# Redesigning a minibinder against the Thermotogae nucleoid-associated protein ENF81_10970

Target sequence: MAKKFRGLGGRNFSSKNINKLLKEAQKMQEEFKQKMEELEEKLENLEIEKSVGGGAVVIKMNGHYKVKEIKIDPDLLKEDPEMINDLLIAAFNDAVEEAKRIHDEEVKKINPSIDGEGLGLPDII

Starting binder sequence: SPVLLSPAFVRFALGFADRLYRALMRHVERAAAEGEDPGATARDRREVRDFHRNFTREILARQRP

Predicted starting complex, target first:
Amino acid sequence: MAKKFRGLGGRNFSSKNINKLLKEAQKMQEEFKQKMEELEEKLENLEIEKSVGGGAVVIKMNGHYKVKEIKIDPDLLKEDPEMINDLLIAAFNDAVEEAKRIHDEEVKKINPSIDGEGLGLPDII
Amino acid sequence: SPVLLSPAFVRFALGFADRLYRALMRHVERAAAEGEDPGATARDRREVRDFHRNFTREILARQRP
């Protein structure tokens, strides 16, 4: 018996579904590129606000770790400089951790396979 | 003008391209193991490699300086 079916209609049937899978992969590539570009812009425009010291220090940062604003309560400016420095350190560290968390969450939405268990690919295998 | 990608996003995009390459190549190798014509297998490997090369080049072309 023939080991393999070959179509007479001029298709590359000997590669079975590879042409279909390549077309699907090209669509996934294009969708992925669009989502990556949208995410880059989303993170640029993201606003992360952290308030410490009961609101005495407030900072704003975007999703690319760019500091946009620092607000310090005028009454705090009368305090020991080391206290002001400690509040600023806490606010910046909290903002960086939030930006990192958001980045990790958004990346998972685009490509579950980076997460290790969820496959973003159709049943190609 | 295309949006440029940070180095972290370039690395992420290259990882996706690599996974897609491996999934496509596993299909080609499965077909070979099931008796696919050797000439068709060679052509299919070449097509998958060409797709991956082009995708990788597009990603790297968008890398921020």

All structures and outcomes here came from computational prediction rather than experimental measurement.

## A40V/F51V/F55L

The predicted effect of A40V/F51V/F55L on binding was severely detrimental, and the starting binder remained the current lead. All three changes lay in the binder's second helix, where F51 had covered target L22, A25, Q26 and Q29, F55 had rested against Q29, and A40 had only grazed S14. Losing both rings may have cost too much surface, but the variant could not be placed reliably enough to tell.

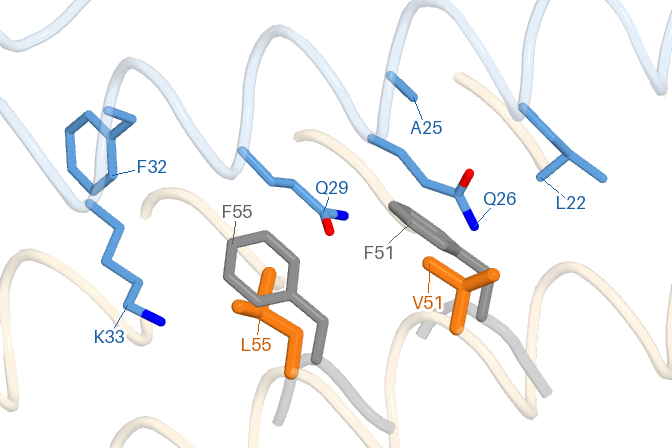
F51V and F55L near target L22, A25, Q26 and Q29, with old side chains in gray, new ones in orange and target residues in blue. Throughout, dashed lines are the polar contacts of just the one model drawn; the text counts only contacts that most of the models share.

## L5I/L20A/R30K

The prediction placed L5I/L20A/R30K below the current lead. In the binder's N-terminal loop, I5 kept the contact with target E40 and added M36, while K30 lost only a marginal contact. In the first helix, however, alanine could not replace L20 against target A25 and L121, and that lost hydrophobic contact was a plausible cause.

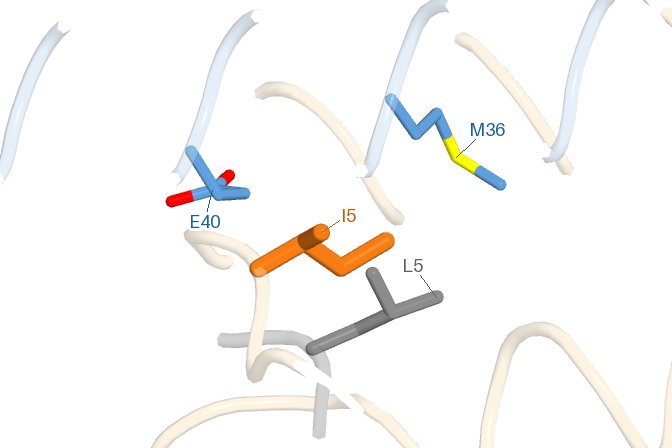
L5I beside target M36 and E40.

## F9L/E36M/F51Y

F9L/E36M/F51Y came out better in predicted binding and became the current lead. The binder's Y51 still covered target L22 and A25, and now hydrogen-bonded to Q29 and the A25 backbone. Tyrosine's ring and hydroxyl seemed suited to this partly polar surface, though its contribution was not isolated. The smaller L9 kept target M36, L39, E40 and H103 but let go of L43 and V107. Between the binder's helices, E36M gave up a salt bridge to target K4.

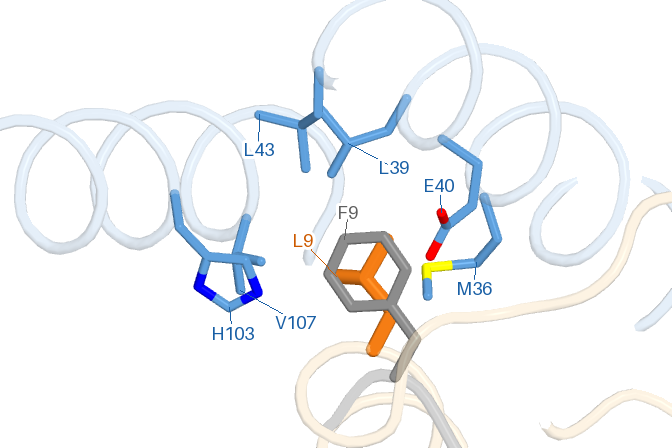
F9L among target M36, L39, E40, L43, H103 and V107.

## L5H/S6N/R64Q

The L5H/S6N/R64Q variant was expected to bind on par with the current lead and was not kept. Target E40 lost its contact with binder L5, its hydrogen bonding with S6 and its salt bridge with R64. The new N6 hydrogen-bonded to target H64 instead. Either that compensated, or these terminal contacts were individually worth little.

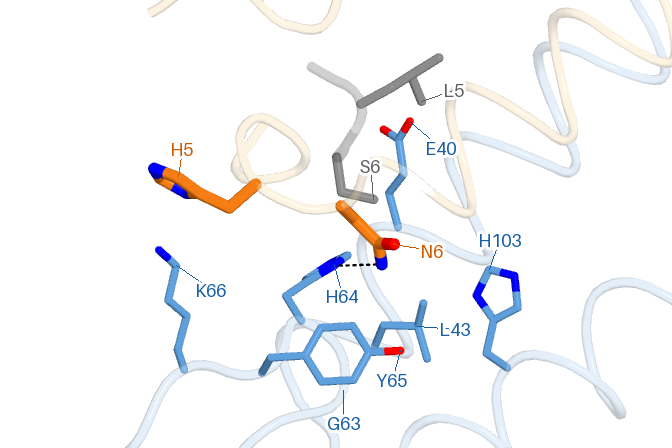
S6N and L5H near target E40, H64 and H103.

## S6E/F16L/L24F

With S6E/F16L/L24F, predicted binding got much worse, and no dependable binding arrangement emerged. Binder S6 had hydrogen-bonded to target E40, so a glutamate there risked repulsion. In the first helix, F16 had lain against target M28, F32, P112 and I114, and L24 against L21 and L22. Shrinking one and enlarging the other could also have spoiled the fit.

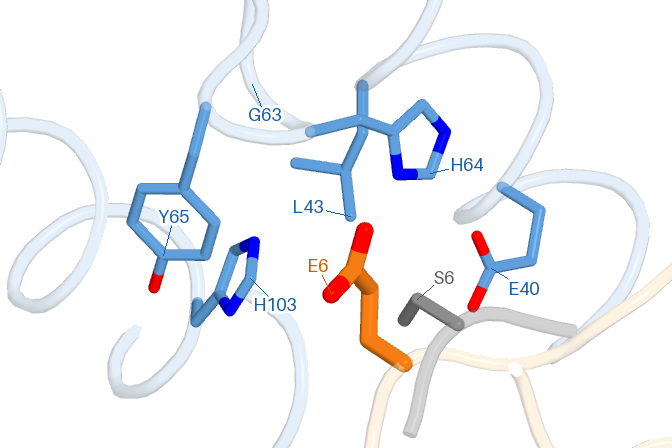
S6E near target E40, L43 and H64.

## A13S/E47K/R62Q

Relative to the current lead, A13S/E47K/R62Q made the modelled interaction stronger, and all three changes were carried forward. In the binder's second helix, R62 had sat close to the similarly charged target K33, whereas neutral Q62 hydrogen-bonded to E37. K47 turned a glancing contact into a hydrogen bond with target N19, and S13 stayed against target F32 as alanine had. Better polar pairing probably outweighed the loss of binder R19's hydrogen bonds to target N111 and P112.

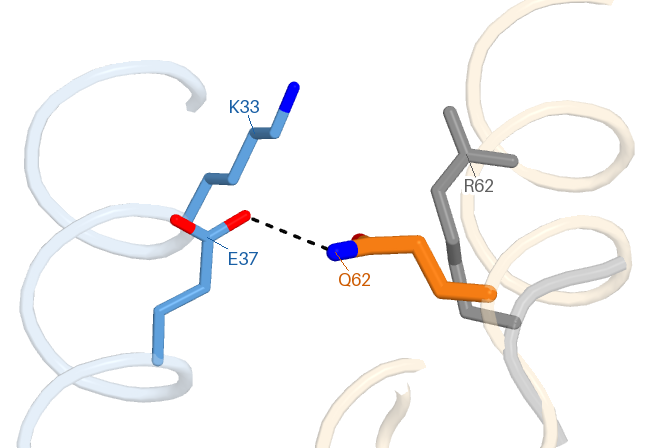
R62Q beside target K33 and E37.

## P7A/R49E/R64K

The computed effect of P7A/R49E/R64K on binding was favorable, making this design the current lead. Near the binder's C-terminus, K64 formed a salt bridge with target E40, which R64 had by then stopped engaging consistently. That was the visible gain, but positions 7 and 49, without lasting target contacts before or after, could have helped indirectly through the binder's fold or charge.

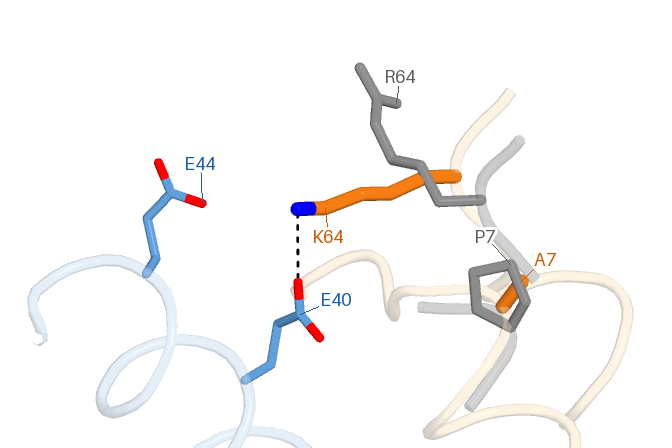
R64K and P7A, shown with target E40 and E44.

## S13L/F55L/Q62F

S13L/F55L/Q62F fell far below the current lead in predicted binding. Binder L13 reached beyond target F32 to K33 and M36, and L55 still touched Q29. F62 lay against target K33 but could not keep glutamine's hydrogen bond to E37, while binder Y51 and E58 both lost their bonds to Q29. The added bulk may have shifted the helices, trading polar pairing for poorly fitting hydrophobic contact.

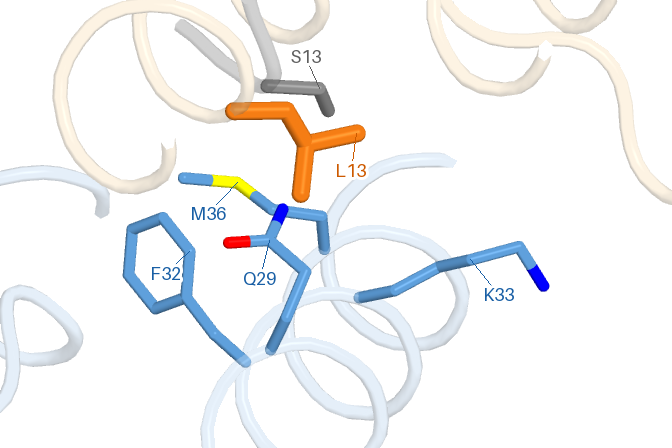
S13L near target Q29, F32, K33 and M36.

## G35D/V48I/F55L

G35D/V48I/F55L came out equivalent in predicted binding, so the current lead stood. Binder I48 met target I18 as valine had, L55 stayed against Q29, and the loop residue D35 made no lasting contact. Y51 lost its hold on target Q29, while binder F16 gained contact there. Since F55L was tolerated here, it seemed unlikely to explain the earlier large losses alone.

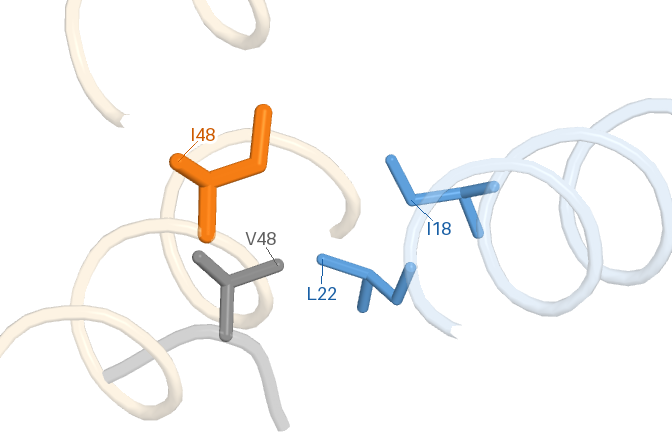
V48I beside target I18 and L22.

## F16L/L24F/V28S

The F16L/L24F/V28S variant was expected to bind far more weakly than the current lead. Along the binder's first helix, L16 kept target F32 and gained P112 but lost M28, and the small, polar S28 left target I18. F24 added target L121 to its contacts, but binder L20 came away from A25. F16L and L24F had now shared two large losses, suggesting a disturbed hydrophobic fit without separating their effects.

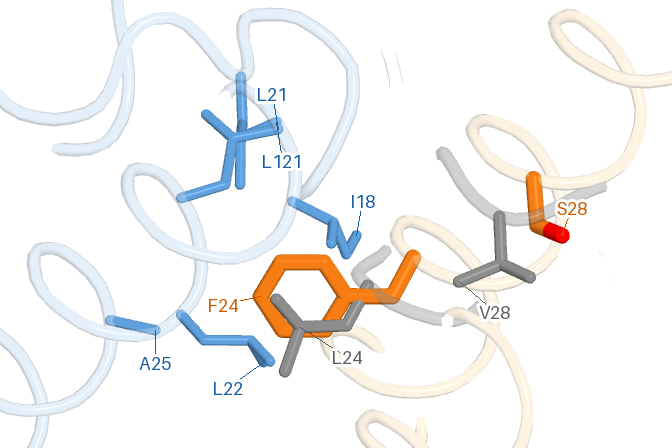
L24F and V28S near target I18, L21, L22, A25 and L121.

## L5F/F16Y/R30Q

With L5F/F16Y/R30Q, modelled binding got worse. Binder F5 touched the same target residues as leucine, and position 30 remained out of steady contact. Y16 kept target F32 but exchanged M28 for N111 and I114, perhaps because its hydroxyl favored more polar surroundings. The hydrogen bonds from binder S6 to target E40 and from Q62 to E37 also disappeared, so the cost may have been spread out.

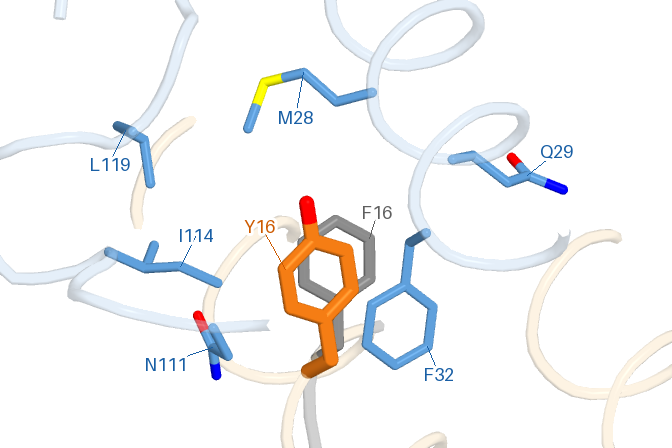
F16Y among target M28, F32, N111 and I114.

## A8S/L9E/R19I

Relative to the current lead, A8S/L9E/R19I made the predicted interaction weaker. Binder S8 skimmed target H103 as alanine had, and I19 retained arginine's contact with I114. E9, however, lost target L39 and put a negative charge beside E40, from which binder L5 and S6 both disengaged. Repulsion between the glutamates was the likeliest explanation.

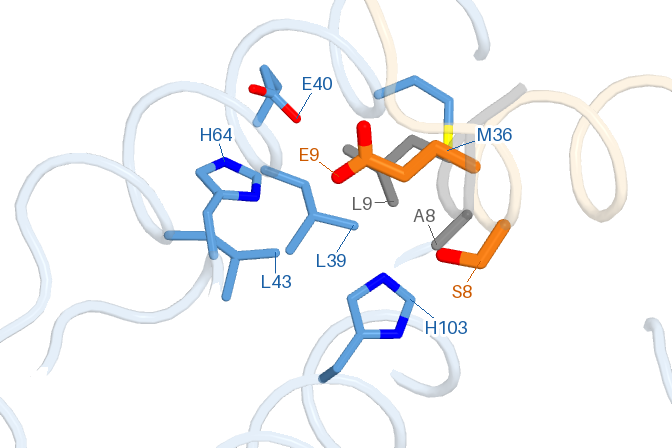
L9E and A8S near target M36, L39, E40 and H103.

## R26Q/D44E/Y51N

The predicted effect of R26Q/D44E/Y51N on binding was neutral, and the changes were not kept. Binder E44 stayed against target I18, and Q26 shed only a faint contact with L119. N51 gave up target A25 and Q26 but still touched L22 and hydrogen-bonded to Q29. A ring thus appeared dispensable at this position, at least with a polar group to engage Q29, which the earlier valine had lacked.

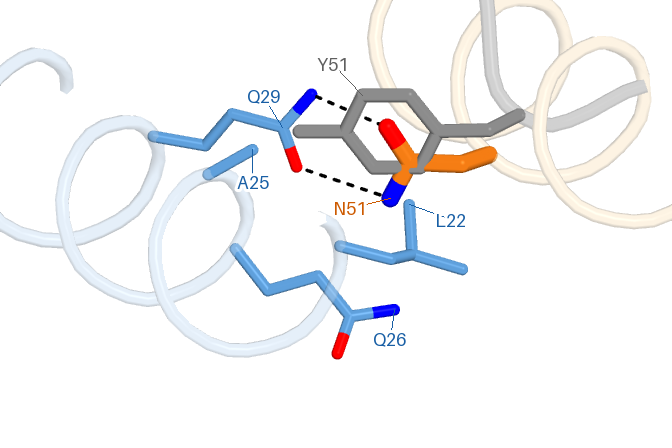
Y51N beside target L22, A25, Q26 and Q29.

## L9N/F12V/R19Q/R26S

The prediction placed L9N/F12V/R19Q/R26S above the current lead, which it replaced. Binder N9 left target L39 but touched M36 and hydrogen-bonded to E40 and H103, offering polarity without glutamate's charge. Where R19 had simply lain against target I114, Q19 also reached L121 and I124 and hydrogen-bonded to N111. V12 kept target M36 and V107 while losing F32, and S26 had no lasting contact. The neutral amides plausibly drove the gain, though neither was tested alone.

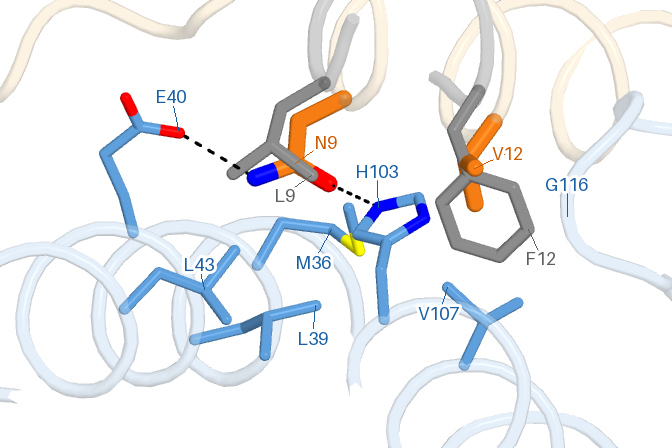
F12V and L9N near target M36, E40, H103 and V107.

## L5M/S6G/F55M

L5M/S6G/F55M came out worse in computed binding. Binder M5 added target M36, G6 preserved the backbone hydrogen bond to E40, and M55 stayed against Q29. Binder Y51 and E58 lost their hydrogen bonds to target Q29, and glycine may have loosened the start of the first helix, but the contacts did not settle the cause.

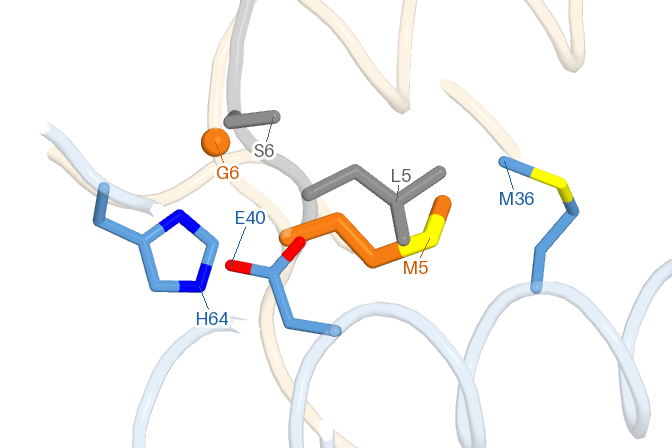
L5M and S6G near target M36, E40 and H64.

## Q19N/M36V/F55S

The Q19N/M36V/F55S variant was expected to bind about as well as the current lead and was not adopted. The shorter binder N19 lost the hydrogen bond to target N111 and only brushed I114. Binder V36 remained peripheral, S55 scarcely reached target Q29, and Y51 and E58 again lost their bonds to Q29, although binder L20 gained contact with it. The contacts did not explain this tolerance, which cautioned against treating any of the lost bonds as essential.

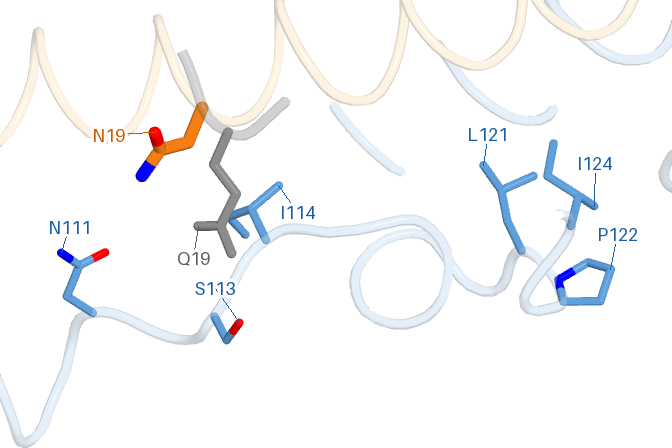
Q19N near target N111, I114, L121 and I124.

## The final design and what the predictions favored

The best design was the one completed by L9N/F12V/R19Q/R26S. It had a confidently modelled interface and was predicted to bind far better than the starting binder, from which it differed by P7A/F9N/F12V/A13S/R19Q/R26S/E36M/E47K/R49E/F51Y/R62Q/R64K.

Final binder sequence: SPVLLSAANVRVSLGFADQLYRALMSHVERAAAEGMDPGATARDRRKVEDYHRNFTREILAQQKP

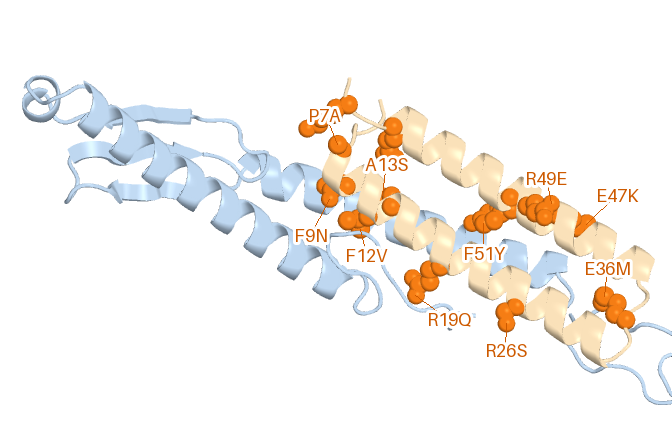
The final complex, with the target in pale blue, the binder in pale orange and side chains that differ from the start as orange spheres.

The predictions favored a hydrophobic strip on the binder's first helix: F16 against target M28 and F32, L20 against A25 and M28, L24 against L21, L22 and A25, and V28 against I18. Every design that altered this strip lost ground, although always with other changes present. Nearby, valine sufficed at binder position 12 against target M36 and V107.

Around that strip, they favored matched polar groups. These were binder N9 for target E40 and H103, Q19 for N111, K47 for N19, Q62 for E37 and K64 for E40. Binder position 51 did best with tyrosine, which covered target L22 and A25 while hydrogen-bonding to Q29, though asparagine was tolerated. Position 55 did not require a ring.

They argued against acidic residues near target E40, as at binder positions 6 and 9, against a positive charge beside target K33, and against bulky hydrophobic residues at binder positions 13 and 62 together. Because the changes always came in groups, these preferences remained inferences about predicted binding.